# Substitutions in a minibinder against an NAD(P)H-dependent oxidoreductase

The target is an NAD(P)H-dependent oxidoreductase from Nocardiaceae.

Target sequence: MTIPRLLLISGSTREGSTNSAALRTIAADAGSDFTADLYADLLALPPFVPGTDPEPVAVAELHRQLGAADAVLFCTPEYAGMIPGSLENLLEWTIGNADLSEKPVAYVNVAYEGCGEAAVATLRTVVGYAGAEIVEAACERITVVPSDIGPDGLVADLALRTRLAAAARALAKHAAHPAATATSIQLDN

Starting binder: SQKQKDKIVRFIIRLIIKYALPDLSDEEKEAFAASFREYVKKNLPTESEVRKLLQEVVEIYLQ

This is the structural model for those sequences.
């Protein structure tokens, strides 16, 4: 029996991002229920070009980290009414290797109430296209503002940290007990 | 690896059914999936070949 491994992907390209701080806080608070790896190479991914050969080193590493992960938790800002271009670029690289196909995924929206919905909608569209299993019970708005981030770069408020950890645990719980969905189509063994 | 190859094959089947064959019955979808797996077993023995096919399927139906 193995502990679920989560890959945490921030869509932010900025230092001091509330999205990145939320994921760092989840990793710090993971405990023994799951392991959490922060994806660190978003800006190292070259722009997607179909059929690139040899495969860029950063892309091969992305495939490896996604293959090792039992689930993926996204936390992304909204740039220009969508997910950031760099996050979209990551997602484009995942399609040709089926990295996210059948993989449990979730997101935490750290924006103020009523904000970030267009990025969430775009993220859902793209990961759905990639064949991911969106774990709705783990998807939540947990508003984090810059003043919530302490000098260690983590969310300081215990109630917020508890909510962040709960979302990650919901995803990990699902990944440990994947739904035994007897669909009308058995596309694989 | 074989696990990765199988995962890619499942994704190809899902894309083809969704975008090219949406009106098939569940029985017909299962028959297609079985035939497609046999085709891959005989003709596309490597993960690299199956990945190339996935990229072609993506280009046809998603661009």
């Amino acid at each position: 029996m193995t502990i679920p491994r989560l890959l945490l992907i921030s869509g932010s390209t900025r230092e001091g991002s509330t999205n990145s701080a939320a994921l760092r806080t989840i990793a710090a608070d993971a405990g023994s229920d799951f392991t959490a790896d922060l994806y660190a190479d978003l800006l190292a991914l070259p722009p997607f070009v179909p059929g690139t050969d040899p495969e860029p080193v950063a892309v091969a590493e992305l495939h490896r980290q996604l293959g090792a992960a039992d689930a993926v938790l996204f936390c992304t800002p909204e740039y220009a009414g969508m997910i950031p271009g760099s996050l979209e670029n990551l997602l484009e690289w995942t399609i040709g290797n089926a990295d996210l196909s059948e993989k449990p995924v979730a997101y935490v929206n750290v924006a103020y109430e009523g904000c970030g919905e267009a990025a969430v909608a775009t993220l859902r569209t793209v990961v759905g296209y990639a064949g991911a299993e969106i774990v709705e019970a783990a998807c939540e708005r947990i508003t984090v503002v810059p003043s919530d981030i302490g000098p260690d770069g983590l969310v300081a408020d215990l109630a917020l940290r508890t909510r962040l950890a709960a979302a990650a645990r919901a995803l990990a719980k699902h990944a440990a007990h994947p739904a035994a969905t007897a669909t009308s189509i058995q596309l694989d063994n | 690896s074989q696990k990765q190859k199988d995962k890619i094959v499942r994704f190809i089947i899902r894309l083809i059914i969704k975008y090219a064959l949406p009106d098939l019955s569940d029985e017909e979808k299962e028959a297609f999936a079985a035939s497609f797996r046999e085709y891959v077993k005989k003709n596309l023995p490597t993960e690299s070949e199956v990945r190339k096919l996935l990229q072609e399927v993506v280009e046809i139906y998603l661009q």

Every structure and outcome here is a computed prediction, not the result of an assay.

## Helix 1 and the binder's C-terminus

Step 1, K7Y/F11M/L62F, scores below the starting design, which remains the incumbent. It changes two residues in the binder's helix 1 and one in helix 3. Neither design is placed reliably on the target, so contacts cannot explain the difference.

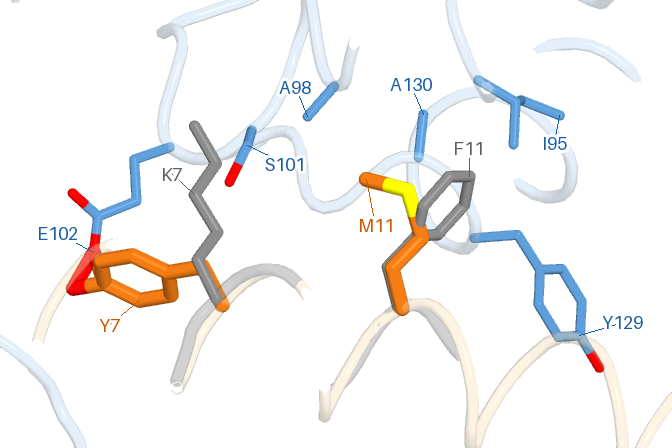
K7Y and F11M near target Ile95, Ala98 and Tyr129, with the old binder laid onto the new pose, old side chains gray, new ones orange and target residues blue. These views use one predicted model apiece and draw its polar contacts as dashes; a bond that most other predictions lack is treated as absent in the text.

Step 2, Q63F, scores above the incumbent and replaces it. With glutamine at its C-terminus, the binder has no dependable placement; the new Phe63 rests against target Phe48, Glu92 and Ile95. An aromatic ring offers a broad nonpolar face to Phe48 and Ile95, which probably helps anchor this end of the binder.

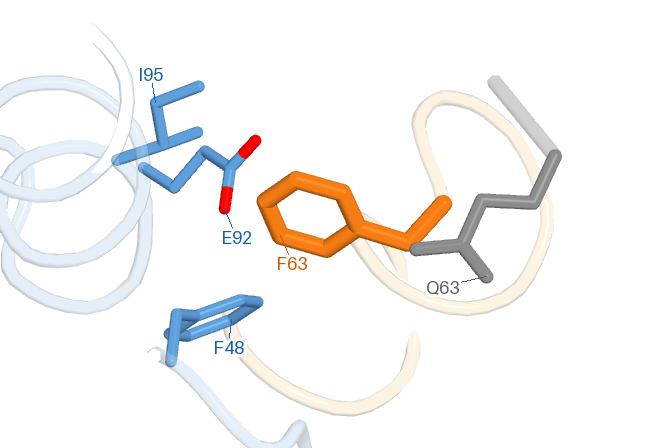
Q63F with target Phe48, Glu92 and Ile95.

In step 3, I8M/E59Q scores above the incumbent, and both substitutions are carried forward. Met8 in helix 1 grazes target Asn97 and Ala98, as the isoleucine does. Gln59 in helix 3 lies against target Pro50, as the glutamate does. Removing a charge beside a nonpolar proline ring may help, but the unchanged contacts do not explain the gain.

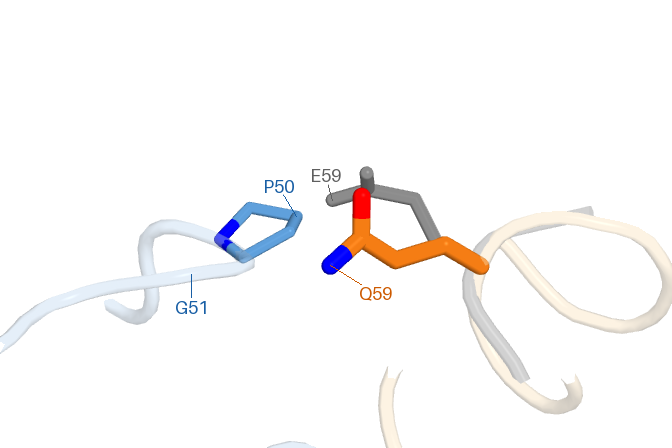
E59Q with target Pro50 and Gly51.

Step 4, K29L/F63Q, scores far below the incumbent and is discarded. In helix 2, Leu29 trades the lysine's slight contact with target Ile185 for packing against Leu187. At the C-terminus, Gln63 only skims target Phe48 and Pro50, giving up the ring's hold on Glu92 and Ile95. Because this reverses step 2, losing the phenylalanine is the likely cause, although K29L is not tested alone.

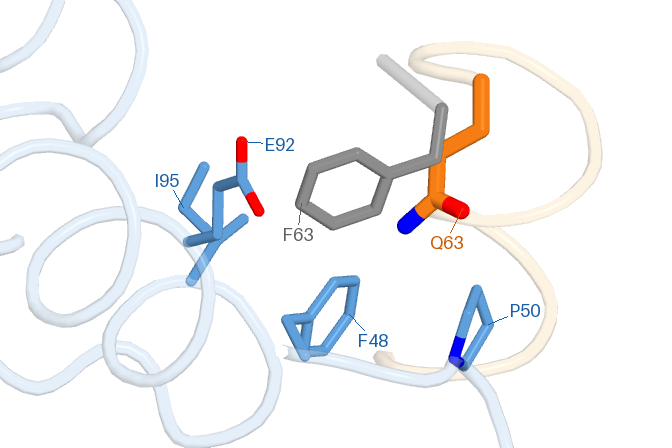
F63Q with target Phe48, Pro50, Glu92 and Ile95.

## Around target Tyr129, Gly131 and Leu187

With Y19F/E30Q/V58A, step 5 scores above the incumbent and takes its place. In helix 1, Phe19 settles against target Tyr129, which the tyrosine only brushes. In helix 2, Gln30 meets target Leu187, whereas the glutamate has no lasting partner. Both substitutions reduce polarity, which plausibly suits these largely nonpolar neighbors. In helix 3, the smaller Ala58 gives up most of the valine's contact with target Ile95.

Other binder residues adjust too: Lys18 gains contact with target Tyr129 and Leu62 with Ile95, while Arg14 loses a salt bridge to Glu102 and lies against Gly131. The three substitutions arrive together, so none can take the credit alone.

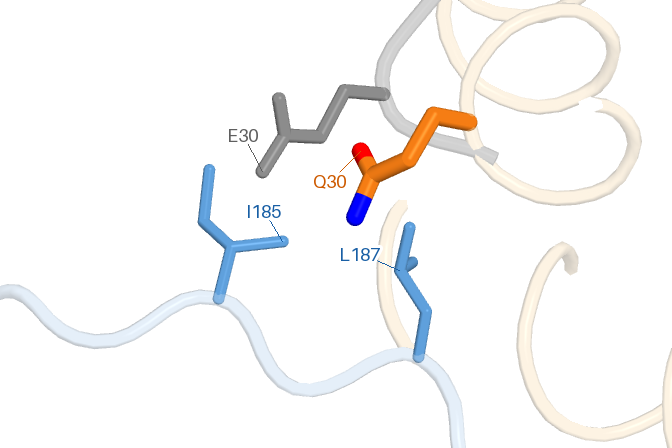
E30Q with target Ile185 and Leu187.

Step 6, Y61F, scores level with the incumbent and is not kept. Neither ring at this helix 3 position makes a persistent contact with the target, so removing the hydroxyl probably changes little at the interface.

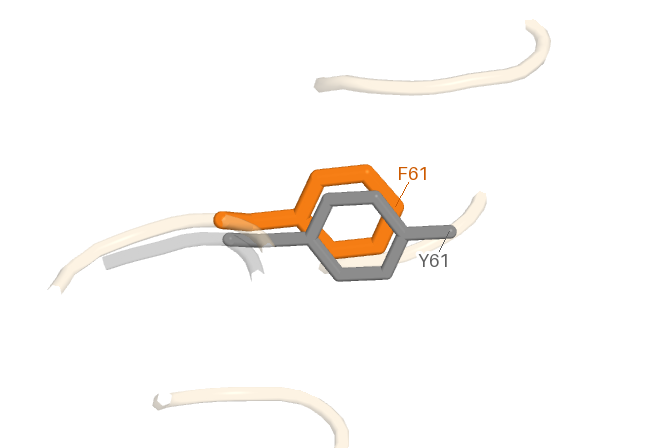
Y61F, with no target residue close enough to be drawn.

Step 7, R14K/Y61F, also leaves the outcome about unchanged, and the incumbent stays. Phe61 again has no partner. In helix 1, Arg14 lies against target Gly131 and hydrogen-bonds to its backbone, whereas Lys14 only grazes Gly131 and Asp188. Binder Lys29 meanwhile gains contact with target Leu187. The arginine's hydrogen bond appears dispensable, at least when the positive charge remains.

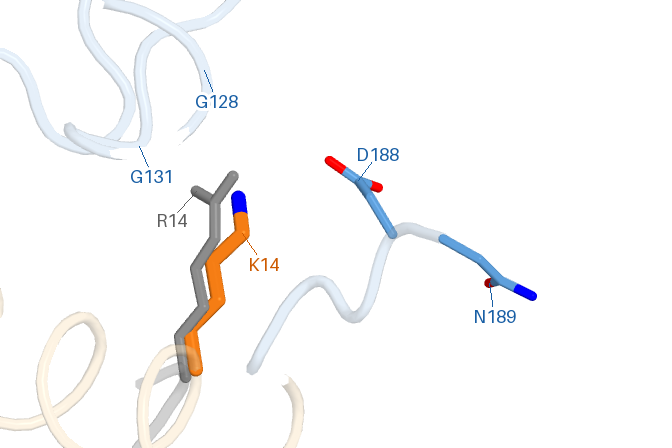
R14K with target Gly128, Gly131, Asp188 and Asn189.

L15I/Q30L/F63Y, step 8, scores below the incumbent and is dropped. Ile15 in helix 1 loses the leucine's faint contact with target Tyr129, and Leu30 meets target Ile185 instead of Leu187. Tyr63 keeps target Phe48 and Ile95 as neighbors but exchanges Glu92 for Pro50. Binder Lys18 also loses its contact with Tyr129, and Leu62 its contact with Ile95. Looser packing around these two target residues may explain the decline, but the responsible substitution cannot be identified.

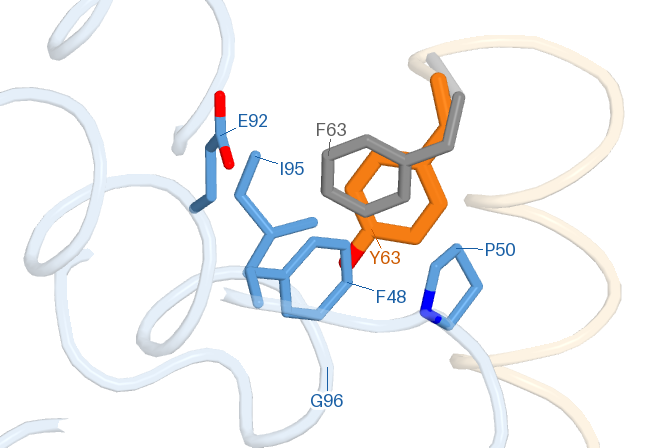
F63Y with target Phe48, Pro50, Glu92, Ile95 and Gly96.

In step 9, R14K/I16T/I60R scores about even with the incumbent, which is retained. Lys14 again lacks the hydrogen bond to target Gly131, and binder Lys29 again reaches Leu187. Positions 16 in helix 1 and 60 in helix 3 do not engage the target before or after, which may be why polar side chains are tolerated in place of isoleucine.

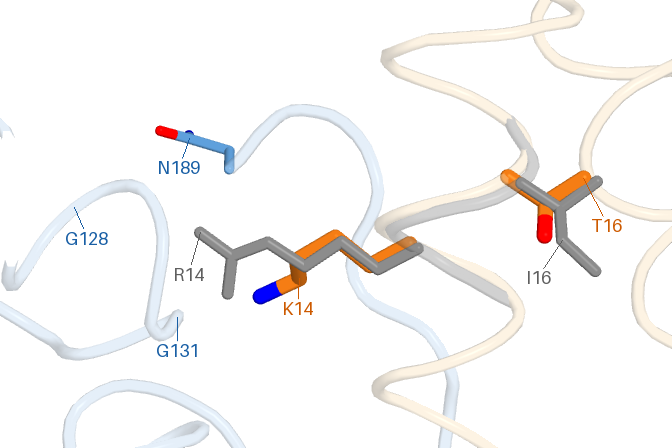
R14K and I16T with target Gly128, Gly131 and Asn189.

## Helix 3 and the target's Gly96–Ala98 loop

Step 10, L54M/Q55N, scores far below the incumbent and is rejected. In helix 3, Leu54 spans target Gly96, Asn97 and Ala98, but Met54 reaches only Gly96. Asn55, one methylene shorter than glutamine, retains just a trace of its contact with Gly96. Binder Gln4 gains a hydrogen bond to target Asn97, while Lys18 loses contact with Tyr129.

Glycine and alanine leave a loop's backbone accessible, so fitting against it depends on the shape and reach of the opposing side chains. A poorer fit is the likely explanation, although the two substitutions cannot be separated.

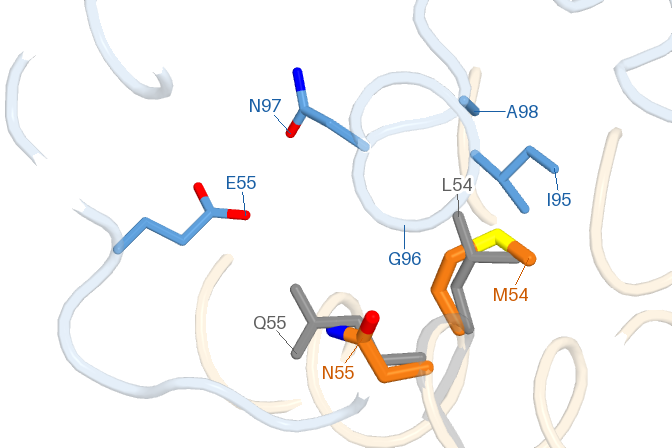
L54M and Q55N with target Glu55, Ile95, Gly96, Asn97 and Ala98.

R14K/S48K makes no appreciable difference in step 11, so the incumbent stands. Lys14 now leaves target Gly131 and lightly touches Asp188 and Asn189. Binder position 48, in helix 3, has no stable partner as either serine or lysine, which probably explains why the added charge is tolerated.

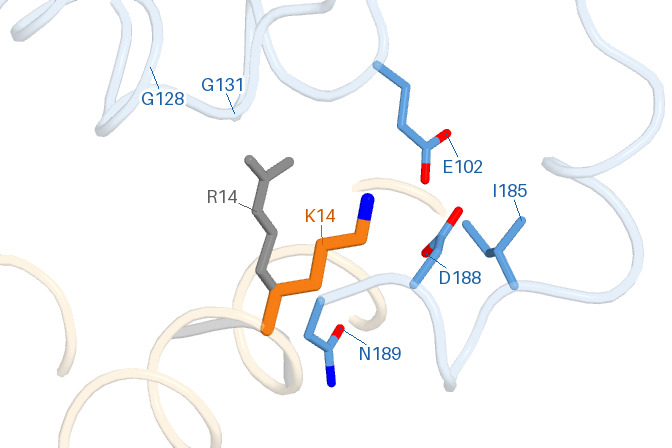
R14K with target Glu102, Gly128, Gly131, Ile185, Asp188 and Asn189.

Step 12, P45G, scores on a par with the incumbent and is not adopted. Glycine permits much more backbone freedom than proline, but neither residue in this binder loop holds a contact with the target.

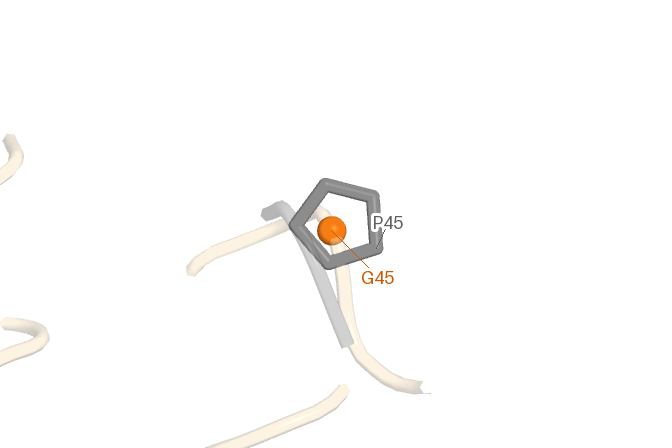
P45G, with no target residue near enough to be shown.

Step 13, R51I/A58N, scores far below the incumbent, which stays. Both positions lie in helix 3, where Arg51 hydrogen-bonds to target Asn97 and Ala58 sits at the edge of Ile95. The variant can no longer be placed with confidence. Isoleucine's side chain cannot form that hydrogen bond, and asparagine puts a polar amide where nonpolar valine and alanine are accepted. Either change, or both, could be responsible.

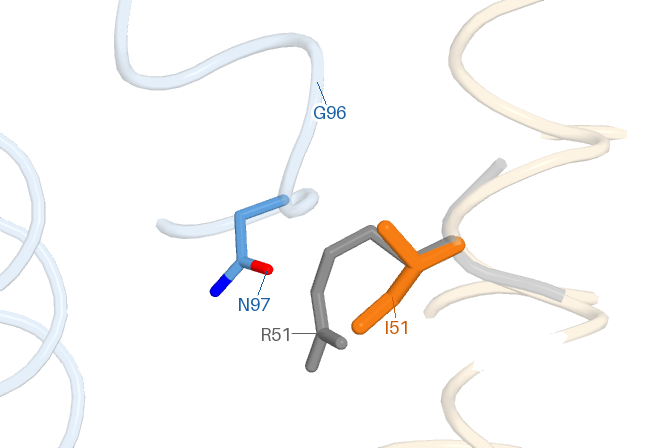
R51I with target Gly96 and Asn97.

## Binder positions 11 and 14

In step 14, F11V/L62F scores far below the incumbent and is set aside. Phe11 in helix 1 nestles among target Ile95, Ala98, Ser101 and Ala130, while Leu62 in helix 3 bridges Ile95 and Tyr129. The variant has no trustworthy placement. Valine may underfill the first site, and phenylalanine may crowd the second. Step 1 also alters both positions, so it cannot distinguish these possibilities.

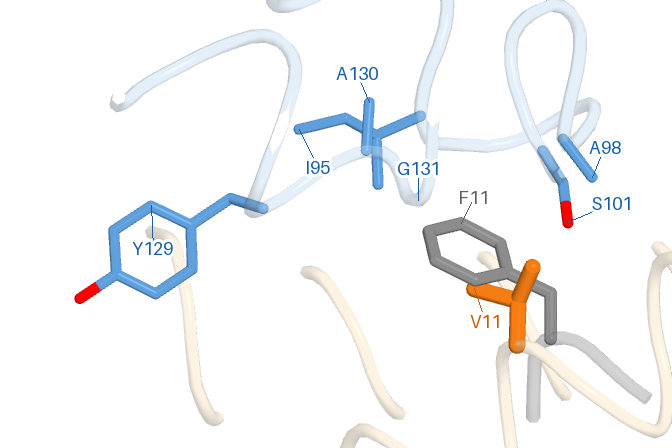
F11V with target Ile95, Ala98, Ser101, Tyr129, Ala130 and Gly131.

Step 15, F11T, scores below the incumbent and is not carried forward. Thr11 keeps contact with target Ala98 and hydrogen-bonds to Ser101, but does not reach Ile95 or Ala130. Binder Arg14 leaves target Gly131 for a hydrogen bond to Ser101 and a salt bridge to Glu102, and binder Arg10 gains a hydrogen bond to the backbone of Ala182.

This single substitution shows that phenylalanine is preferred to threonine here. The new polar contacts apparently fail to repay the lost nonpolar packing.

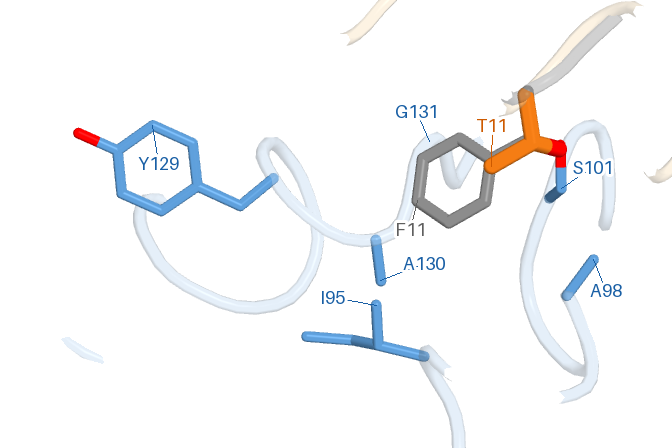
F11T with target Ile95, Ala98, Ser101, Tyr129, Ala130 and Gly131.

Step 16, R14K/E49A, scores about the same as the incumbent and is not kept. Lys14 gives up the backbone hydrogen bond and skims target Gly131, Gln186 and Asp188, while binder Lys29 again meets Leu187. Position 49 in helix 3 stays clear of the target as either glutamate or alanine, so its charge seems to matter little.

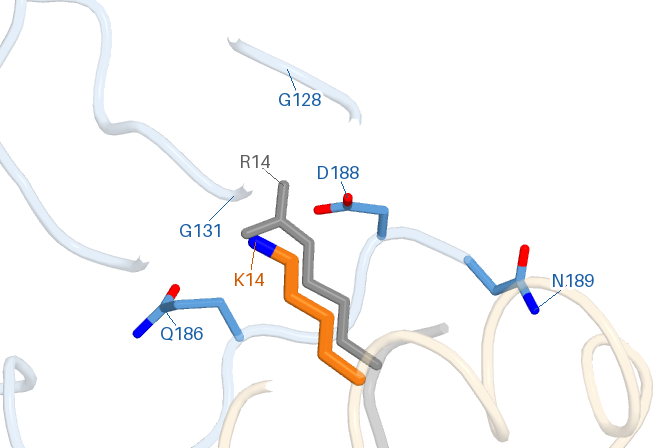
R14K with target Gly128, Gly131, Gln186, Asp188 and Asn189.

## The resulting interface

The best design is the incumbent from step 5, carrying I8M/Y19F/E30Q/V58A/E59Q/Q63F. It scores far above the start, and its interface is predicted with confidence.

Final binder: SQKQKDKMVRFIIRLIIKFALPDLSDEEKQAFAASFREYVKKNLPTESEVRKLLQEVAQIYLF

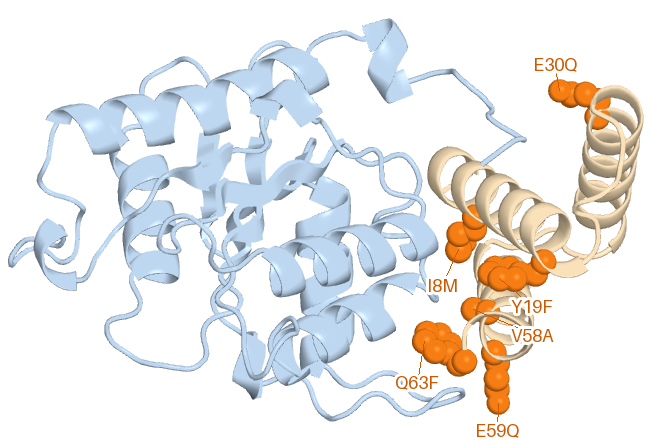
The whole final complex, with the target pale blue, the binder pale orange and side chains that differ from the start as orange spheres.

The predictions favor nonpolar side chains around target Ile95. The clearest evidence is for binder Phe63, against target Phe48, Glu92 and Ile95, and binder Phe11, among Ile95, Ala98, Ser101 and Ala130. Binder Leu62 links Ile95 to Tyr129, which also receives Lys18 and Phe19. Neutral glutamines at binder positions 30 and 59 meet target Leu187 and Pro50, though their individual contributions are unresolved.

Along the target's Gly96–Ala98 loop, the predictions favor keeping binder Leu54 and Gln55 for close packing and Arg51 for its hydrogen bond to Asn97, with small, nonpolar Ala58 nearby. These preferences rest on paired substitutions. Binder Gln4 and Lys7 add hydrogen bonds to the loop's backbone, although Lys7 lies near the like charge of target Lys103, and binder Arg10 forms a salt bridge with Glu102. Binder position 14 accepts arginine or lysine, and the substitutions tried at 16, 45, 48, 49, 60 and 61 appear to matter little.

The predictions argue against replacing Phe11 or Phe63 with a smaller, polar residue, and against the pairs L54M/Q55N, R51I/A58N and F11V/L62F. In these models, extra hydrogen bonds do not make up for lost packing around target Ile95 and the adjoining loop.